Scientist: The site on this target, a DUF1840 domain-containing protein from Comamonadaceae, mixes greasy side chains with arginines, a histidine and exposed backbone. How does a minibinder cover the nonpolar parts while giving the polar groups partners?

The target sequence is MLYRFKSRAAPDFVMLEVHARQLLDIVGKPAAPQGIITVEQIPAAIAALEAALARENTKPAAHNHDEHAVEGHDTDAEKQHVGLHQRAAPLLHMLKDSQAESKDVTWGT

The starting binder, 79 residues long, is PSRRELEELRELFLSVLENPGPLPWVEFEEYISHFPEYAGKFAELRRYAEEMVRRGLSEEERERARAYFERLKRELLSQ

Modelled complex:
Amino acid sequence: MLYRFKSRAAPDFVMLEVHARQLLDIVGKPAAPQGIITVEQIPAAIAALEAALARENTKPAAHNHDEHAVEGHDTDAEKQHVGLHQRAAPLLHMLKDSQAESKDVTWGT
Amino acid sequence: PSRRELEELRELFLSVLENPGPLPWVEFEEYISHFPEYAGKFAELRRYAEEMVRRGLSEEERERARAYFERLKRELLSQ
């Protein structure tokens, strides 16, 4: 199932339900089939997303900074990793543009 | 796939064309992976999308891409 996010301040974008639910949970909104982040709620939504991104950046990586880092043969792991930063970016940009123009953000399925 | 599933795929296909970047591609690939019985047809759709993005779409090419998807959708629904 796809969620479509809309604002008069930005182009629409779509996102798979599993990922939209993750972002809406961070923002503190229920992942209902339709919903709204009002202009008054936007500053808190941005702060919540940025806080979650900051926590992602500070989590310990499994890697130290050397040792066989050049093995080279374990390469399949790099081909499709998309983290929270990439998944949150479209919503964060829409929220920031919507904040600047005082427009609500809505979504539906 | 059902009609609803093909409409969702259409939205993802158009998202890849209109907002190029890694995230629309990851979402598109994740969605089509749920339909392994259509893997051949969806591989054709993926290659088409890759070619269109690589060319840097004009509005005419976007219209052709939309028409291409509508043809695919009709074919799958008629089966």
């Amino acid at each position: 199932m796809l969620y479509r996010f809309k604002s008069r301040a930005a182009p629409d974008f779509v996102m798979l339900e599993v990922h939209a639910r993750q972002l809406l949970d961070i923002v503190g909104k229920p992942a209902a089939p339709q919903g709204i982040i009002t202009v008054e709620q936007i500053p808190a939504a941005i702060a919540a997303l940025e806080a979650a991104l900051a926590r992602e950046n500070t989590k310990p990586a499994a890697h130290n900074h050397d040792e066989h880092a050049v093995e080279g043969h374990d390469t399949d792991a790099e081909k499709q990793h998309v983290g929270l930063h990439q998944r949150a970016a479209p919503l964060l940009h829409m929220l920031k543009d919507s904040q600047a123009e005082s427009k609500d953000v809505t979504w539906g399925t | 796939p059902s009609r609803r599933e093909l409409e969702e795929l259409r939205e993802l296909f158009l998202s890849v064309l209109e907002n190029p970047g890694p995230l629309p591609w990851v979402e598109f690939e994740e969605y089509i992976s749920h339909f392994p019985e259509y893997a051949g047809k969806f591989a054709e759709l993926r290659r088409y999308a890759e070619e269109m993005v690589r060319r840097g779409l004009s509005e005419e090419e976007r219209e052709r891409a939309r028409a291409y998807f509508e043809r695919l959708k009709r074919e799958l629904l008629s089966q």

Colleague: We can compare each design with the parent sequence, meaning the best one so far. All the structures and binding outcomes here are computed, not measured.

At the start, the binder's first helix sets Glu8 and Leu12 against target Leu2, and pairs Glu11 with target Arg4. Its second helix puts Leu23 against target Arg87 and Pro90, and gathers Glu27, Glu30 and Tyr31 around target Leu16.

Scientist: What happens with R4E and E27A together in the binder?

Colleague: That design is expected to be a weaker binder. In the parent sequence, binder Arg4 only grazes target Met1, whereas Glu27 hydrogen-bonds to the backbone of target Leu16 and forms a salt bridge with target Arg87. Alanine can do neither, which may be the cause, but the design has no reliable placement and the two changes aren't separated.

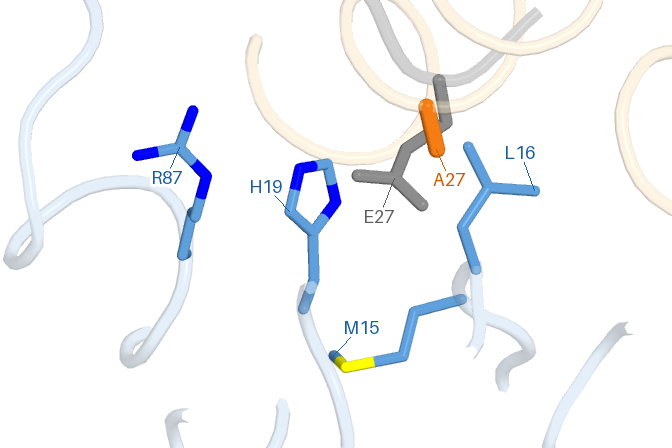
E27A is shown with the old side chain gray, the new one orange, and target Met15, Leu16, His19 and Arg87 blue. Dashes in these pictures mark polar contacts in a single prediction; the description keeps to bonds found in a majority of the models.

Scientist: What about E8F, in the first helix?

Colleague: A weaker binder is expected. Binder Glu8 lies against target Met1 and Leu2 and hydrogen-bonds to the latter's backbone. Phenylalanine cannot make that bond, perhaps explaining why no clear binding arrangement emerges.

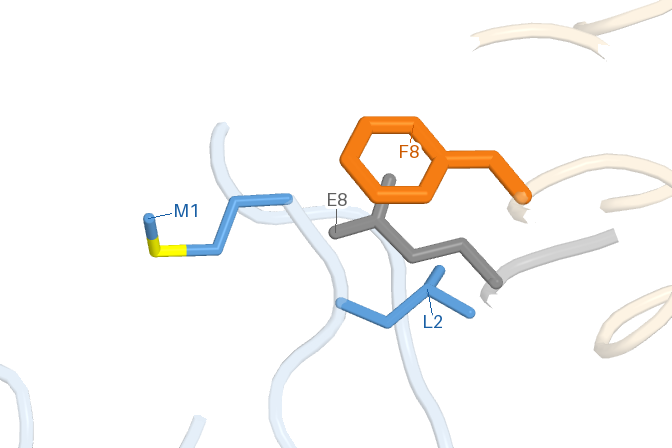
E8F is shown beside target Met1 and Leu2.

Scientist: And L23F with E30R, both in the second helix?

Colleague: The pair is expected to make a weaker binder. One change enlarges the side chain meeting target Arg87 and Pro90. The other replaces a hydrogen-bond partner of target His19 with a positive charge, which may suit this basic patch poorly. The new contacts are uncertain, and neither change can be blamed alone.

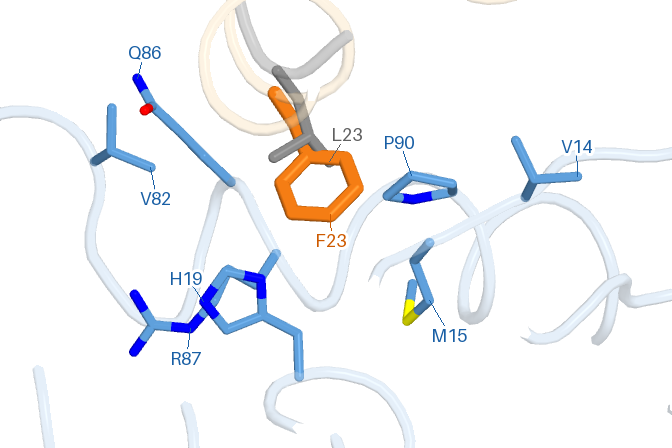
L23F is shown among target Met15, Gln86, Arg87 and Pro90.

Scientist: How does L12Y fare?

Colleague: It is expected to be a weaker binder. Binder Leu12 makes a nonpolar contact with Leu2 on a target strand. Tyrosine's larger ring and hydroxyl may fit badly there, though its position cannot be assigned with confidence.

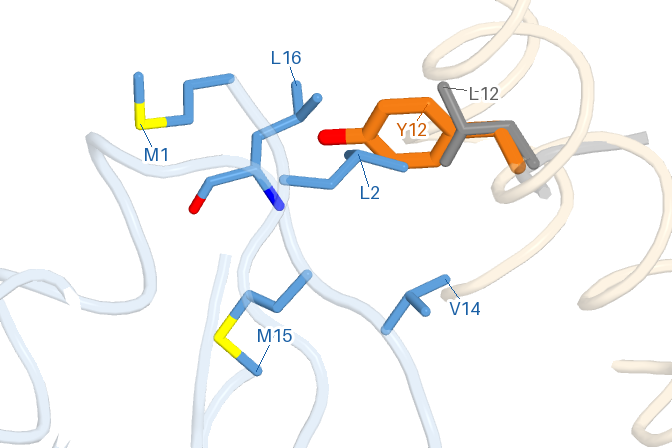
L12Y is overlaid on the parent's pose, near target Leu2, Val14 and Leu16.

Scientist: What does a large aromatic do in E27W?

Colleague: The expectation is a weaker binder. Tryptophan offers more surface for target Leu16, but lacks the carboxylate that engages that residue's backbone and target Arg87. The complex becomes uncertain, suggesting that bulk doesn't replace those bonds.

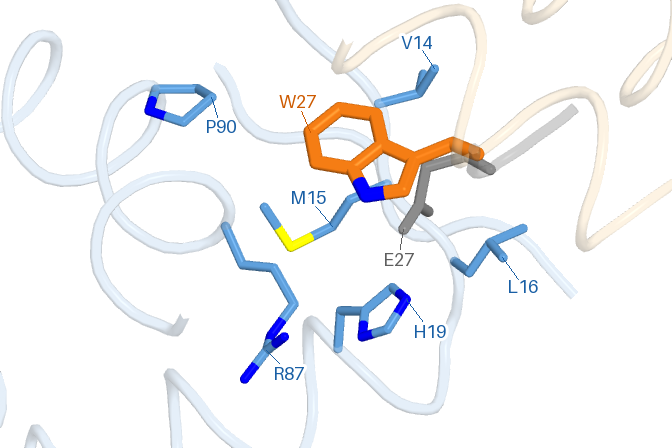
E27W is shown with target Met15, Leu16, His19 and Arg87.

Scientist: And removing the side chain, with E27G?

Colleague: That too is expected to be a weaker binder, with no dependable docking. Glycine gives up Glu27's packing and polar bonds, and may also loosen the binder's second helix.

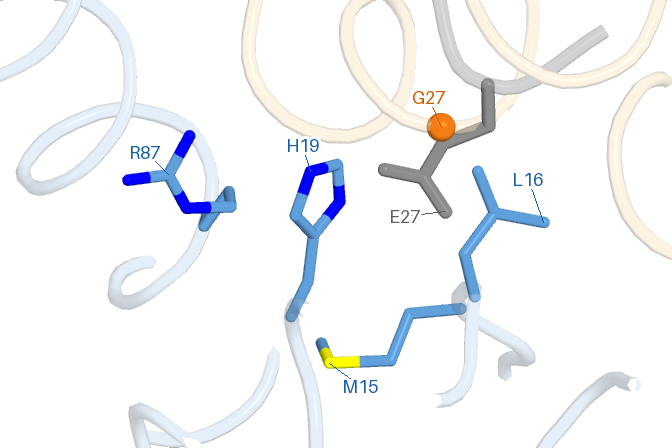
E27G is shown facing target Leu16, His19 and Arg87.

Scientist: What about its neighbour, with V26S?

Colleague: This design is expected to be a much stronger binder, and it becomes the parent sequence. Valine and serine both rest against target Val82, so the contacts don't explain the gain. A smaller, unbranched side chain may let the second helix settle more comfortably.

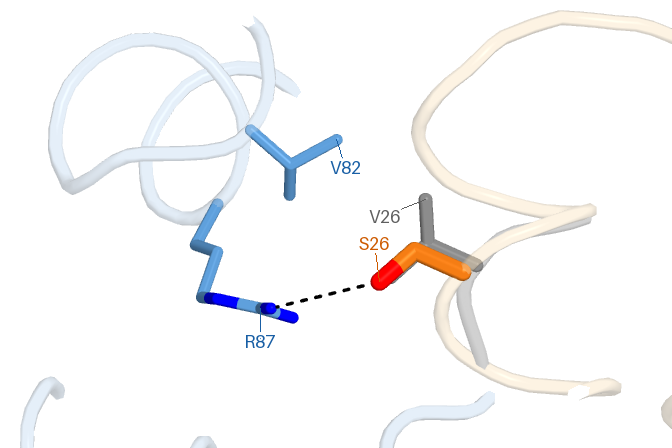
V26S is shown near target Val82 and Arg87.

Scientist: With Ser26 in the binder, what does E27K do?

Colleague: A much weaker binder is expected. Here Glu27 lies against target Met15 and Leu16, keeping its backbone hydrogen bond and salt bridge. Lysine cannot accept that hydrogen bond and may repel target Arg87. No trustworthy arrangement is found for it.

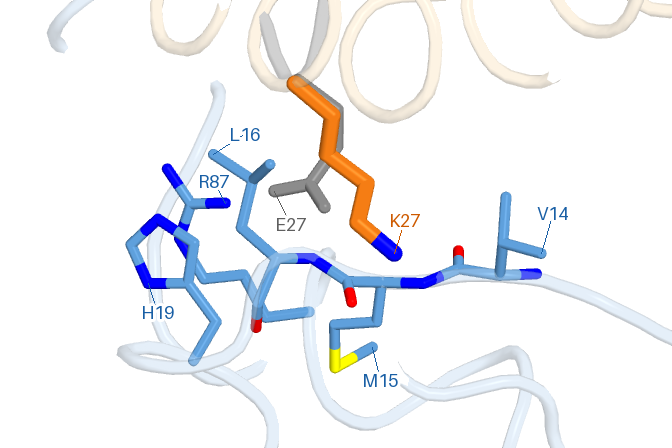
E27K is overlaid on the parent's pose, beside target Met15, Leu16 and Arg87.

Scientist: And W25Q, also in the second helix?

Colleague: It is expected to be a much weaker binder, and its placement is unresolved. Binder Trp25 only brushes target Glu78, too little to explain this. Perhaps a hydrophobic residue here supports the binder's own structure.

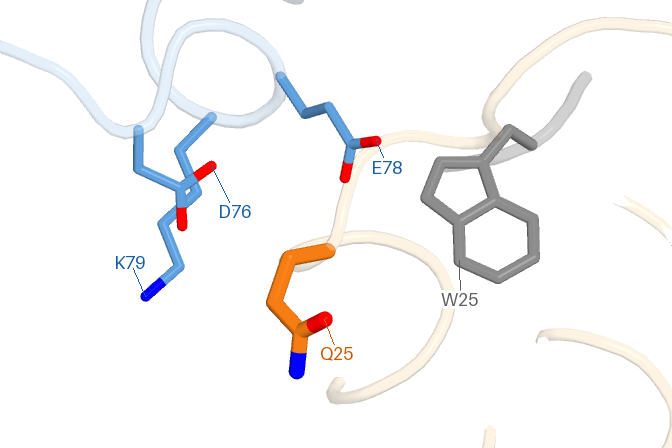
W25Q is overlaid on the parent's pose, near target Asp76, Glu78 and Lys79.

Scientist: E30D keeps the charge. How does it compare?

Colleague: The design is expected to be a much weaker binder. Binder Glu30 leans on target Leu16 and hydrogen-bonds to target His19. Aspartate is one carbon shorter and may be unable to do both, although there is no firm geometry to confirm that.

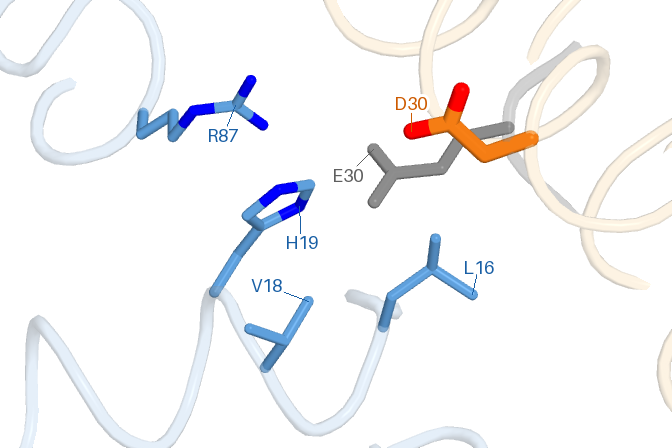
E30D is shown with target Leu16, Val18, His19 and Arg87.

Scientist: What about E27A on its own?

Colleague: It is expected to give a weaker binder. Alanine makes just a glancing contact with target Leu16. Glutamate's backbone hydrogen bond, its packing against target Met15 and its salt bridge to target Arg87 all disappear, which probably accounts for the loss.

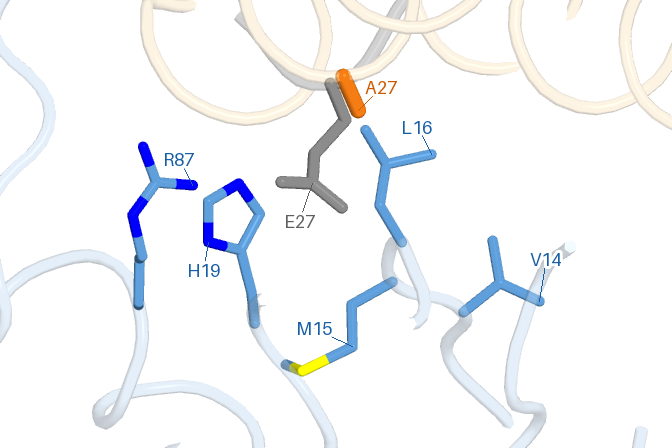
E27A is shown beside target Met15, Leu16, His19 and Arg87.

Scientist: And E8Q combined with L23Y?

Colleague: Together they are expected to make a much weaker binder. Glutamine removes a charge beside target Met1 and Leu2, while tyrosine puts a hydroxyl-bearing ring where leucine meets target Arg87 and Pro90. The resulting interface is unclear, and either change could be responsible.

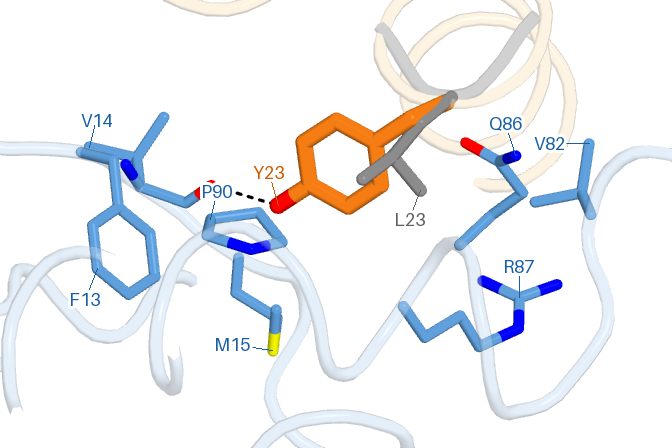
L23Y is shown among target Phe13, Met15, Arg87 and Pro90.

Scientist: What comes of S15A with L23F?

Colleague: A stronger binder is expected, and both changes enter the parent sequence. In the first helix, Ser15 skims target Val14, while Ala15 has no lasting contact. Phe23 keeps leucine's contacts with target Arg87 and Pro90 and adds target Met15 and Gln86.

The binder also shifts. Its Pro22 now meets target Gln86, including through a backbone hydrogen bond, and its Glu27 gains a hydrogen bond to target His19. The Glu27 salt bridge and Glu8's bond to the target backbone are lost. Broader packing by the ring plausibly helps, but neither change is isolated.

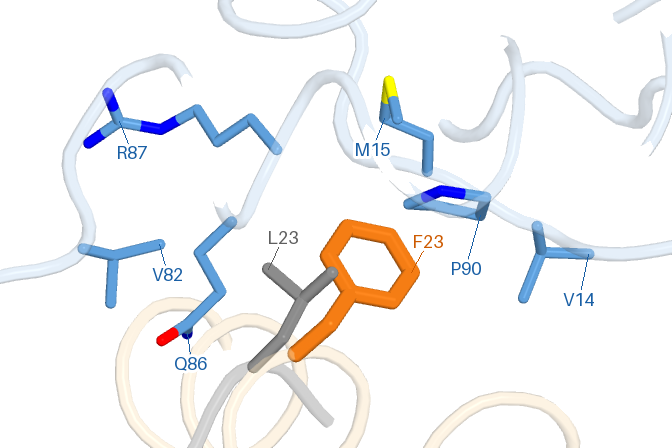
L23F is shown with target Met15, Gln86, Arg87 and Pro90.

Scientist: From that parent sequence, what does S26A do?

Colleague: It is expected to bind about equally well, so Ser26 stays. Both side chains lightly touch target Gln86, suggesting that the hydroxyl contributes little.

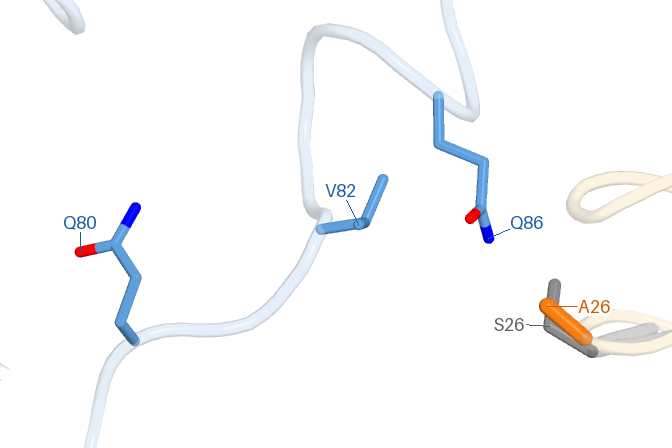
S26A is shown near target Gln80, Val82 and Gln86.

Scientist: And S26F?

Colleague: That is expected to be a much weaker binder, without a well-defined complex. Where serine just reaches target Gln86, a phenyl ring may crowd the interface.

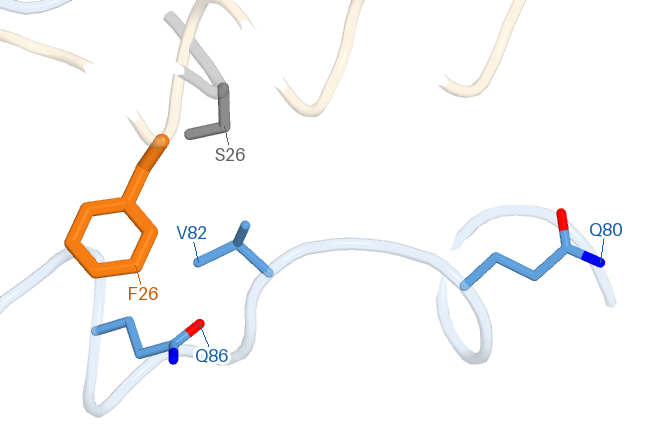
S26F is shown beside target Gln80, Val82 and Gln86.

Scientist: Back in the first helix, what about L12M?

Colleague: The expectation is a much weaker binder. Methionine contacts target Leu2 as leucine does, but binder Pro22 loses its backbone hydrogen bond to target Gln86. The different shape may disturb how the binder sits, though the local contacts don't explain so large an effect.

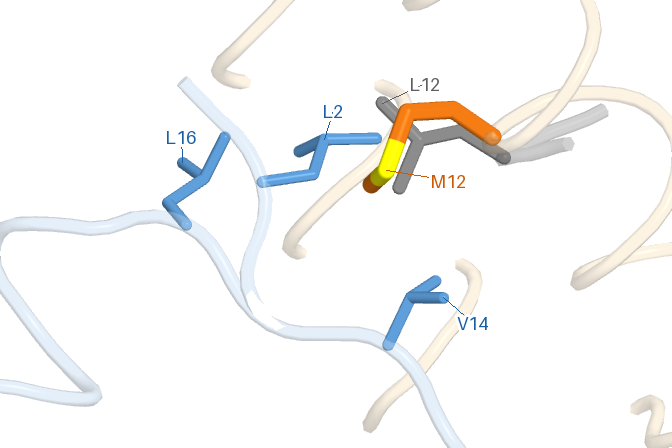
L12M is shown with target Leu2, Val14 and Leu16.

Scientist: What if valine returns, with S26V?

Colleague: It is expected to be a much weaker binder. Valine grazes target Arg87 as well as Gln86. Binder Glu11 gains contact with target Leu2, and binder Glu30 a salt bridge to target Arg87, but Pro22 loses both its packing and its hydrogen bond with target Gln86. Alongside serine, alanine and phenylalanine, this suggests that position 26 needs to stay small.

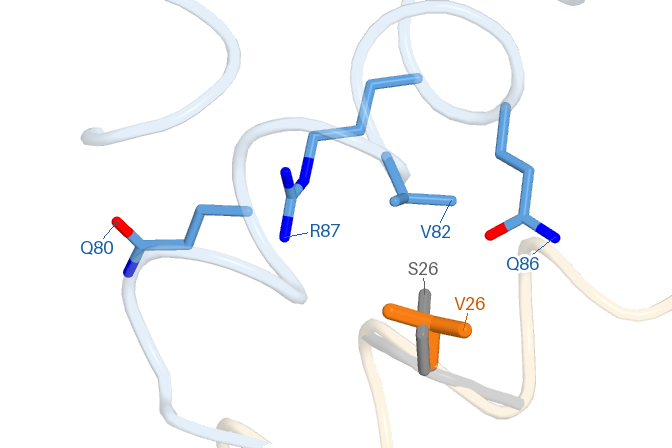
S26V is shown near target Val82, Gln86 and Arg87.

Scientist: How about E8K?

Colleague: A much weaker binder is expected, with no convincing placement. Binder Glu8 now simply rests on target Leu2, so a lost backbone hydrogen bond cannot be the explanation. Its negative charge may matter near target Arg4, which would also fit the phenylalanine and glutamine designs.

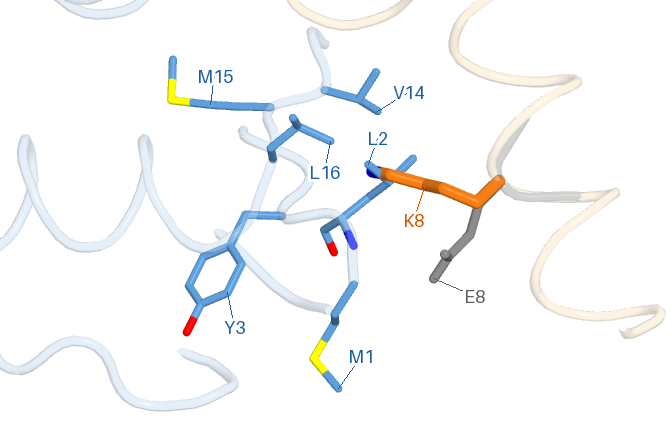
E8K is overlaid on the parent's pose, beside target Met1, Leu2 and Tyr3.

Scientist: And W25L?

Colleague: This is expected to be a stronger binder, and the change is kept. Neither tryptophan nor leucine holds a consistent target contact here, so the interface offers no direct explanation. Leucine favors helices and, unlike glutamine, is hydrophobic, so it may support the binder's fold.

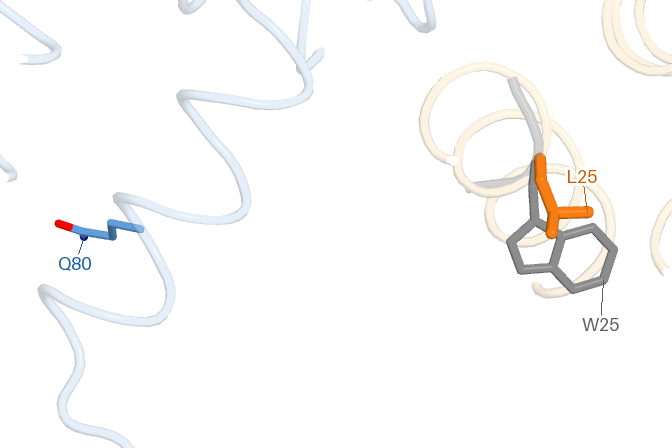
W25L is shown with target Gln80.

Scientist: Which design ranks highest overall?

Colleague: The one carrying S15A, L23F, W25L and V26S. It is expected to be a much stronger binder than the start, and its interface is confidently predicted.

Its sequence is PSRRELEELRELFLAVLENPGPFPLSEFEEYISHFPEYAGKFAELRRYAEEMVRRGLSEEERERARAYFERLKRELLSQ

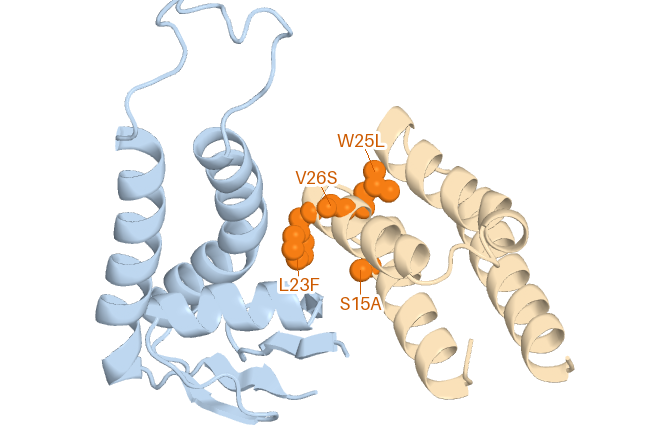
The whole final complex shows the target pale blue and the binder pale orange, with side chains that differ from the start as orange spheres.

Scientist: So what does this target want from a binder?

Colleague: The predictions favor nonpolar packing bordered by glutamates. In the binder's first helix, Glu8 and Leu12 cover target Leu2, while Glu11 pairs with target Arg4. In the second, Pro22 meets target Gln86, and Phe23, favored together with Ala15, spans target Phe13, Met15, Gln86, Arg87 and Pro90. Binder Glu27, Glu30 and Tyr31 surround target Leu16, with both glutamates hydrogen-bonding to target His19 and Glu27 also to the Leu16 backbone. Binder Glu11, Pro22 and Tyr31 are never varied, so their roles rest on modelled contacts alone.

The predictions also favor serine or alanine at binder position 26 and a hydrophobic residue, preferably leucine, at 25. They disfavor replacing Glu8 or Glu27, shortening Glu30, exchanging Leu12 for methionine or tyrosine, putting glutamine at 25, or placing a branched or bulky side chain at 26.